# Tuning a minibinder against a DUF4406 protein

The starting design is a 68-residue minibinder that lays two helices against a DUF4406 domain-containing protein from Bacillota.

Target: MKPYHNMLRIYISHPFSGDEKENRRRANNIAWALTMKYPDTLFINPLDAMRYAEYAALSYEQILEQCKCLLCACDAVYMAGAYQYSRGCTEERKTAITERIPVLTNGDELKHFIESHH

Starting design: NNEESEILDEIIEELQELLVYYQKNKNMTAEQKENLYDLILEIIEAVEFGEDPFEAIDKFLEEIESIQ

Computed backbone of the complex, before any changes:
Amino acid sequence: MKPYHNMLRIYISHPFSGDEKENRRRANNIAWALTMKYPDTLFINPLDAMRYAEYAALSYEQILEQCKCLLCACDAVYMAGAYQYSRGCTEERKTAITERIPVLTNGDELKHFIESHH
Amino acid sequence: NNEESEILDEIIEELQELLVYYQKNKNMTAEQKENLYDLILEIIEAVEFGEDPFEAIDKFLEEIESIQ
Repeated sequence: MKPYHNMLRIYISHPFSGDEKENRRRANNIAWALTMKYPDTLFINPLDAMRYAEYAALSYEQILEQCKCLLCACDAVYMAGAYQYSRGCTEERKTAITERIPVLTNGDELKHFIESHH
Repeated sequence: NNEESEILDEIIEELQELLVYYQKNKNMTAEQKENLYDLILEIIEAVEFGEDPFEAIDKFLEEIESIQ
């Protein structure tokens, strides 16, 4: 049995393109609030956690592929913000569906998932 | 409106800092915690969709003021 396998890891899929600074800040505020509410769940905000990929001058497509890889290591994806209008979020949702990773689209689904898998 | 959006994000961060302070220094019930966490998320959502967040902000501050 691998250590920490029973701690939930939930990927936050939030829009980035457009106002990137503001989108990152909003995604971080969501992750902060969720962490306060669910302190035993690991929320992963790739917009902050993988910021170094931007400094390394990776293309948007390269970053998205790495985000999909990270998402696949998580127990679920939480669709946040105005995700319906985001190409990146749409690609992440499609990847989650293909890989049979639960997609959570609102606070009630998130709460139910966490309570069911604690 | 980038300036208005930045101000609202700062308010969200200040409310989260206030909640952290209360969690550390005050006796909060589980119900009070859940209400305040849900209000923070409601405020964030309102700002995200360009909706008016101030009713939820007022509710948050009223709930905080009731905590001993």

The binder's first helix runs along a helical stretch of the target, with Asp9 and Glu13 pairing with target Arg26 and Arg25, and Gln16 resting on target Trp32 and Met36. Its second helix sets Tyr37, Leu41 and Ile44 against the same stretch, while Glu48 and Phe49 reach the target's loops.

All structures here are computed, so every effect on binding is a prediction, not a measurement. Each trial makes one swap in the working design, the best version so far.

## Trial 1: Q16N

With Q16N applied, binding is presumably reduced. Binder Gln16 hydrogen-bonds to target Asn29 and the backbone of Ala33. Asparagine, one carbon shorter, still touches target Trp32 and Met36 but loses these bonds, probably for lack of reach.

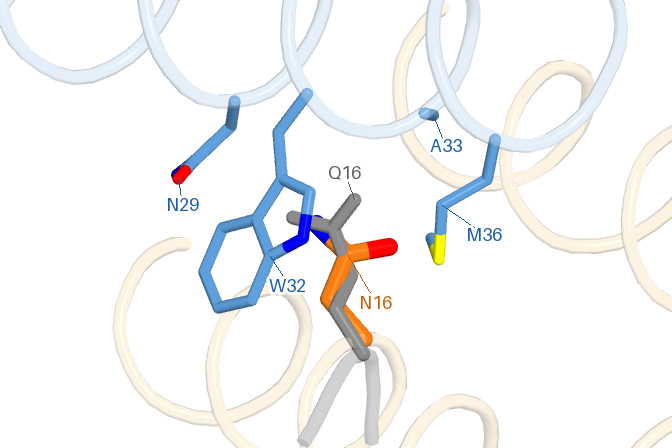
Q16N beside target Asn29, Trp32, Ala33 and Met36, with the old side chain gray, the new one orange and target residues blue. Each close-up shows one of several predicted models, with close polar atoms joined by dashes; the text follows the consensus of the predictions, so the two can differ.

## Trial 2: E48D

Here E48D keeps predicted binding about steady. In the second helix, aspartate preserves the hydrogen bond to target His14 and trades contact with Gly81 for packing against His14 and Arg26. A shorter acid seems adequate, though the working design keeps Glu48.

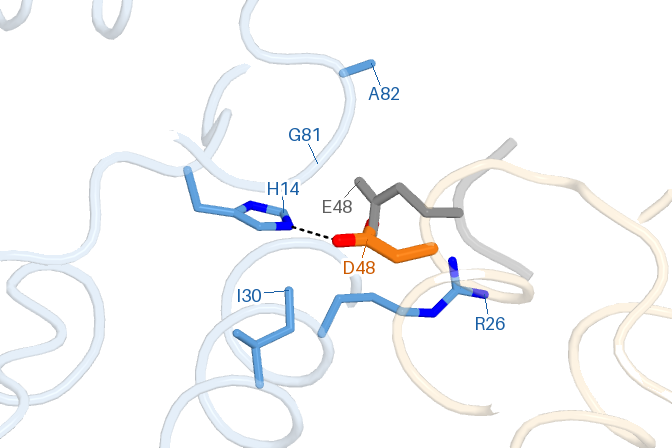
E48D with target His14, Arg26, Ile30, Gly81 and Ala82.

## Trial 3: Q16W

According to the prediction, the Q16W variant binds far worse than the working design. No reliable bound arrangement emerges. Tryptophan may be too bulky for the spot where glutamine fits against target Trp32, Ala33 and Met36.

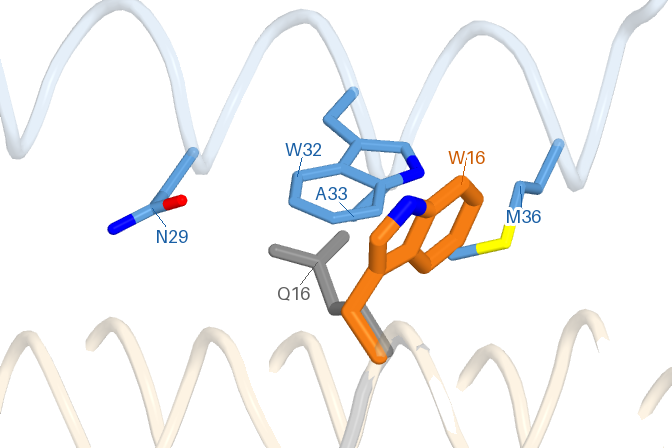
Q16W laid onto the earlier design's pose, with target Asn29, Trp32, Ala33 and Met36.

## Trial 4: D9S

With D9S applied, binding is presumably enhanced. Binder Asp9 forms a salt bridge with target Arg26 but sits near the negative Glu22. Neutral serine hydrogen-bonds to Glu22 instead and still rests on Arg25, while binder Glu48 picks up a salt bridge to Arg26.

Relieving that repulsion plausibly outweighs the costs: binder Gln16 loses its bond to target Asn29, and binder Glu6 now lies near target Asp19 and Glu22. D9S joins the working design.

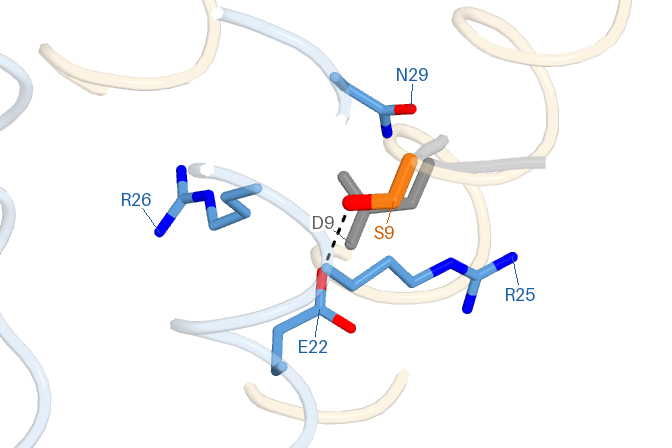
D9S with target Glu22, Arg25, Arg26 and Asn29.

## Trial 5: Q16N

Made alongside Ser9, Q16N lowers predicted binding. Asparagine keeps the packing on target Trp32 and Met36 but drops the hydrogen bond to the Ala33 backbone, suggesting that this bond matters in its own right.

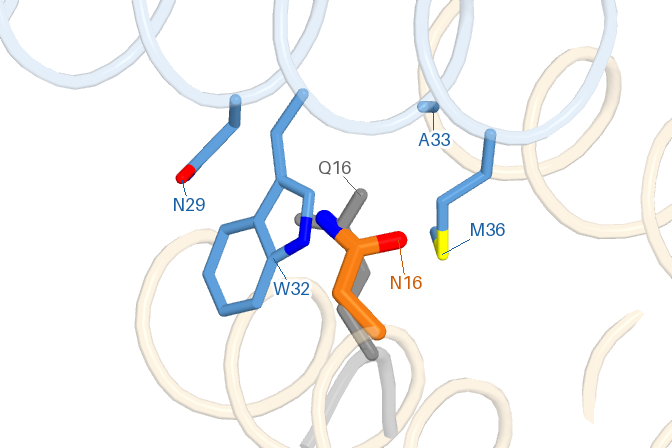
Q16N with target Asn29, Trp32, Ala33 and Met36.

## Trial 6: L19Q

The L19Q variant is predicted to bind worse than the working design. Leu19, in the binder's first helix, packs against target Met36, whereas glutamine only grazes it. A polar amide is likely a poorer partner for that greasy side chain.

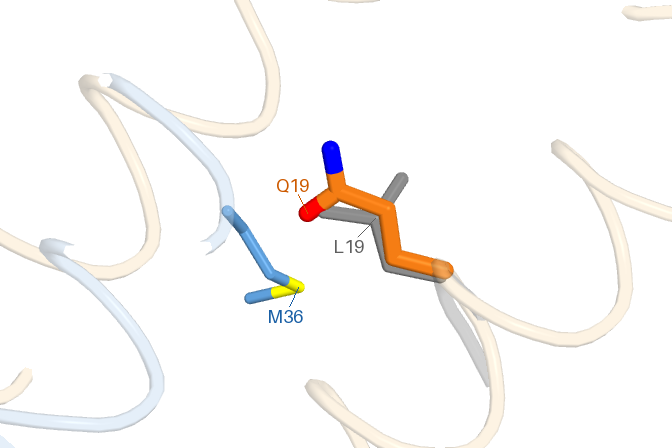
L19Q beside target Met36.

## Trial 7: Q16K

With Q16K in place, binding is expected to weaken. Lysine hydrogen-bonds to target Asn29 and still touches Trp32, but gives up Met36 and the Ala33 backbone. The new bond apparently cannot replace what glutamine supplies.

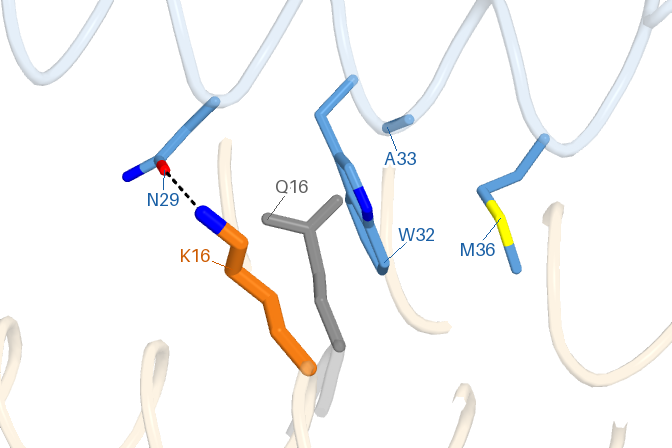
Q16K with target Asn29, Trp32, Ala33 and Met36.

## Trial 8: L41P

Here L41P lowers modeled binding. Binder Leu41 covers the nonpolar Ala33 and Leu34 of the target, while proline makes no lasting contact. Lacking a backbone amide hydrogen, proline may also unsettle the second helix.

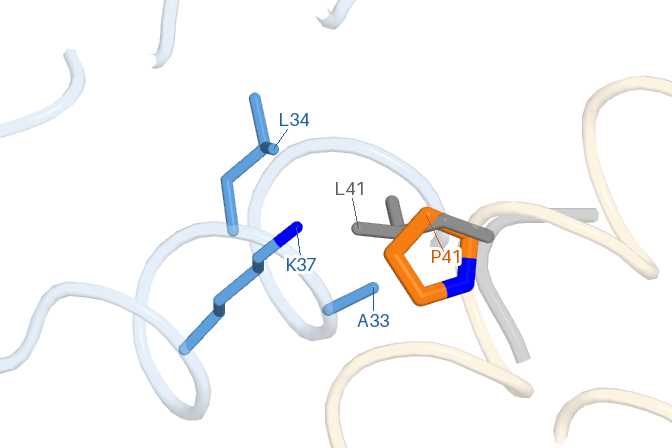
L41P with target Ala33, Leu34 and Lys37.

## Trial 9: F49I

According to the prediction, the F49I variant binds better than the working design. Binder Phe49 by now only brushes target Gly81, and isoleucine has no persistent contact with the target, so the contacts do not explain the gain. F49I is carried forward.

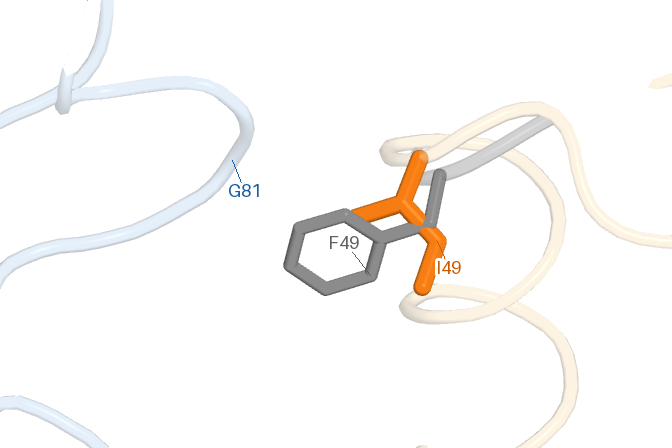
F49I near target Gly81.

## Trial 10: E10K

With E10K applied, binding is presumably much reduced. Glu10, in the first helix, hardly meets target Arg25, yet the lysine variant finds no dependable placement. Positive charge near an arginine could be unwelcome, but so faint a contact makes that explanation doubtful.

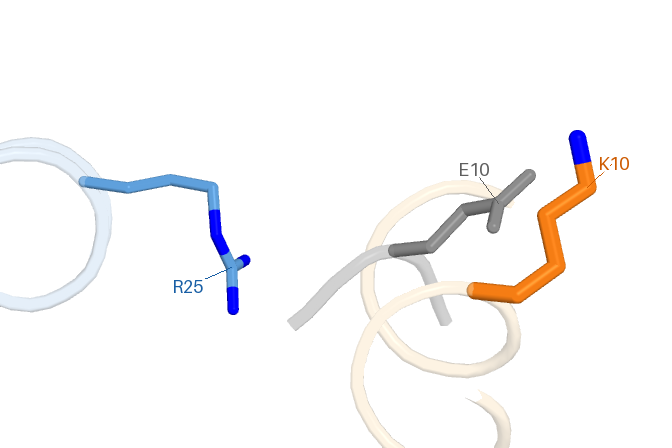
E10K near target Arg25.

## Trial 11: Q16E

Here Q16E sharply lowers predicted binding. Glutamate retains the modeled contacts with target Trp32, Met36 and the Ala33 backbone, and adds packing on Asn29, so lost contacts are not the explanation. A charge may be costly to bury among these largely nonpolar neighbors.

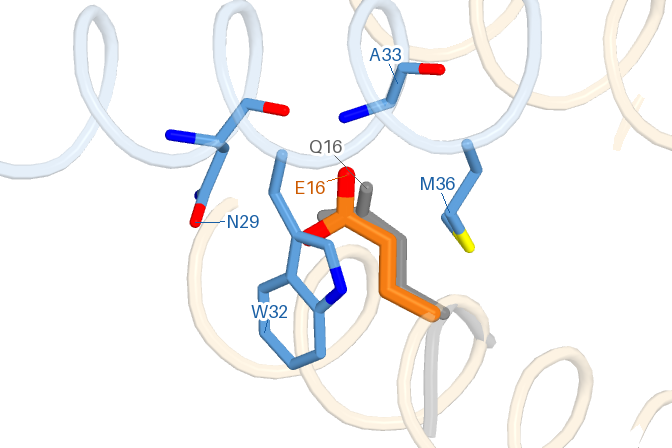
Q16E with target Asn29, Trp32, Ala33 and Met36.

## Trial 12: E48A

The prediction has the E48A variant binding worse than the working design. Alanine still touches target Gly81 but forfeits the hydrogen bond to His14 and the salt bridge to Arg26. Since aspartate was tolerated earlier, the acidic group probably matters more than the exact length.

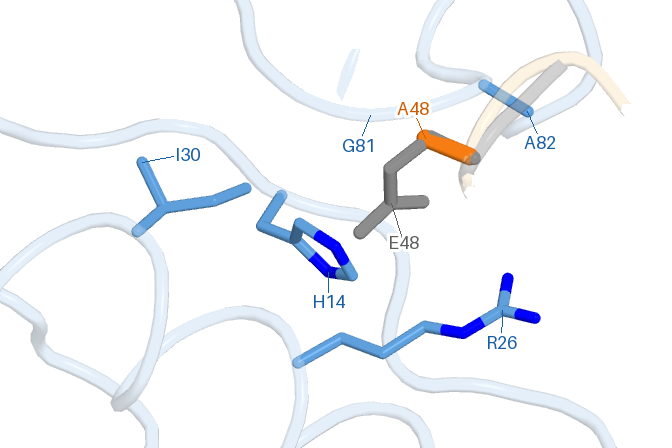
E48A with target His14, Arg26, Ile30, Gly81 and Ala82.

## Trial 13: E6D

With E6D applied, binding is expected to fall steeply. Both acids lie near target Asp19 and Glu22, so the contacts leave the drop unexplained. Aspartate is generally less comfortable in a helix, which might affect this early turn of the binder.

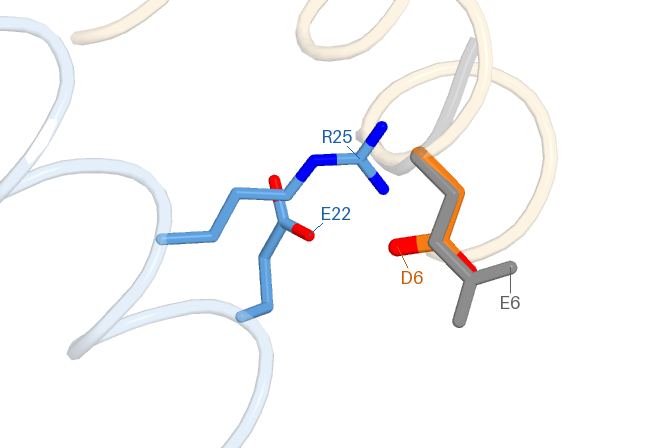
E6D with target Glu22 and Arg25.

## Trial 14: E13L

Here E13L greatly lowers predicted binding. Binder Glu13 forms a salt bridge with target Arg25, hydrogen-bonds to Asn29 and leans on Trp32. The leucine variant yields no trustworthy complex, plausibly because a hydrocarbon side chain cannot supply the polar links.

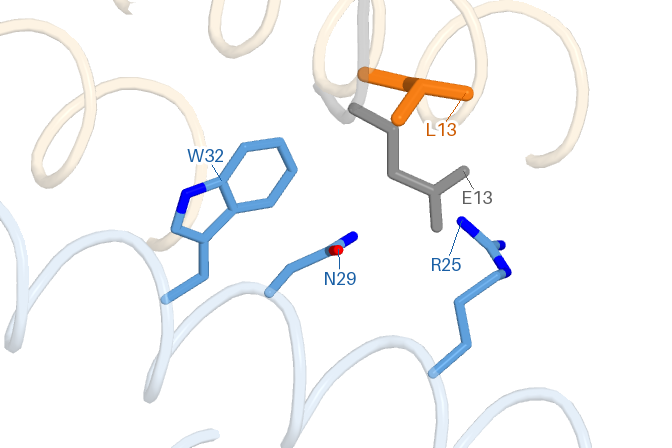
E13L with target Arg25, Asn29 and Trp32.

## Trial 15: Y37V

According to the prediction, the Y37V variant binds better than the working design. Tyrosine and valine both pack against target Met36 and Lys37 from the second helix. The smaller group may seat more easily, although the unchanged partners offer no clear reason. Y37V enters the working design.

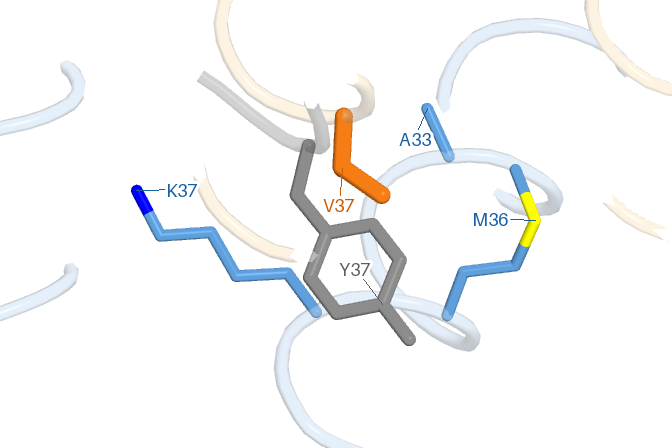
Y37V with target Ala33, Met36 and Lys37.

## Trial 16: Q16N

With Q16N applied alongside Val37, binding is presumably much reduced. Binder Gln16 now hydrogen-bonds to the target backbone at both Asn29 and Ala33. Asparagine keeps only the packing on Trp32 and Met36, again pointing to insufficient reach.

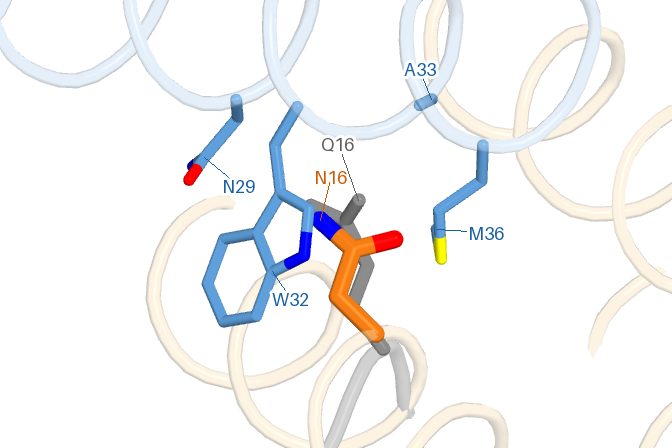
Q16N with target Asn29, Trp32, Ala33 and Met36.

## Trial 17: E10K

This time E10K keeps predicted binding roughly steady and is not adopted. Either side chain merely skims target Arg25. The binder differs from that of trial 10 only by Y37V, so the earlier collapse is weak evidence for a general rule against lysine here.

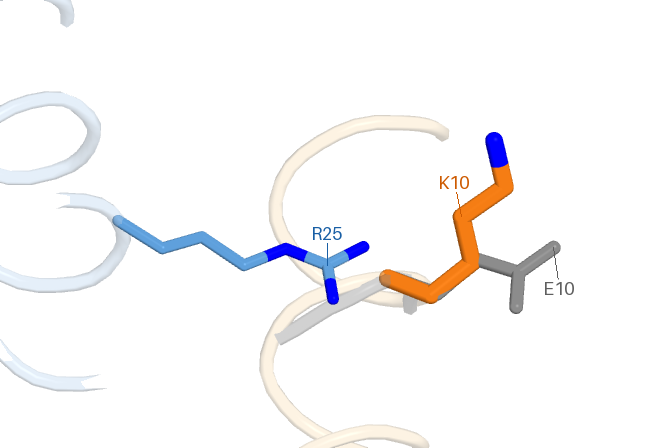
E10K near target Arg25.

## Trial 18: E6K

The E6K variant is predicted to bind about as well as the working design. Lysine replaces the like-charge encounters with target Asp19 and Glu22 with a salt bridge to Asp19, but binder Ser5 loses its hydrogen bond to Glu22. These effects may cancel, and Glu6 stays.

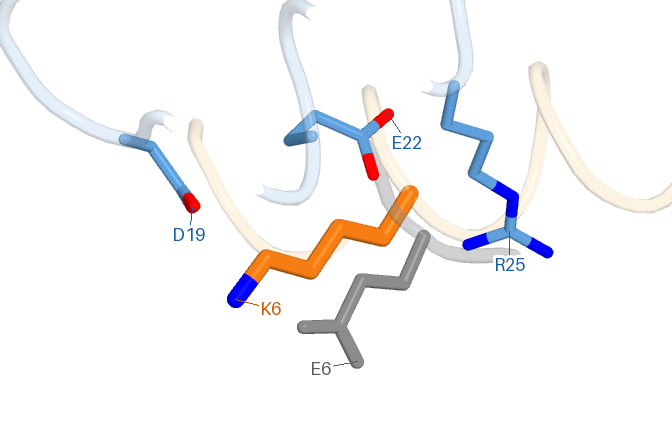
E6K with target Asp19, Glu22 and Arg25.

## The resulting design

The best design overall combines D9S, F49I and Y37V. It is predicted to bind far better than the starting design, and its interface is modeled with confidence.

Final design: NNEESEILSEIIEELQELLVYYQKNKNMTAEQKENLVDLILEIIEAVEIGEDPFEAIDKFLEEIESIQ

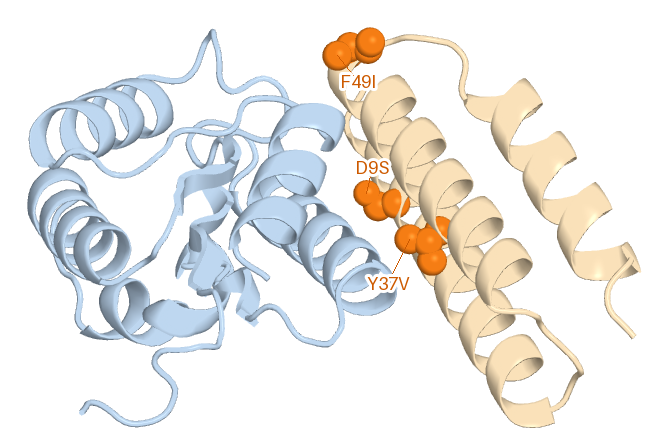
The final complex, with the target pale blue, the binder pale orange and the side chains that differ from the start as orange spheres.

## What this target wants from a binder

In the first helix, the predictions favor glutamine at position 16, long enough to reach the target backbone while lying against Trp32 and Met36. The shorter, bulkier and charged replacements all fare worse. They also favor Glu13, paired with target Arg25 and Asn29, and a small neutral hydrogen-bonding residue at position 9, where serine suits target Glu22 better than aspartate does. Leucine is preferred to glutamine at position 19, though it is not among the final contacts.

In the second helix, they favor nonpolar packing: compact Val37 against target Met36 and Lys37, and Leu41 on target Ala33 and Leu34. An acid at position 48 suits target His14 and Arg26, while position 49 needs no aromatic ring. Binder Ser5, Ile12, Glu17, Asp38 and Ile44 also make contact, but their preferences are untested.

The predictions argue against proline at binder position 41, aspartate at position 6, and stripping the acidic group from position 13 or 48. Lysine at position 6 or 10 brings no predicted gain, even where it makes a new salt bridge.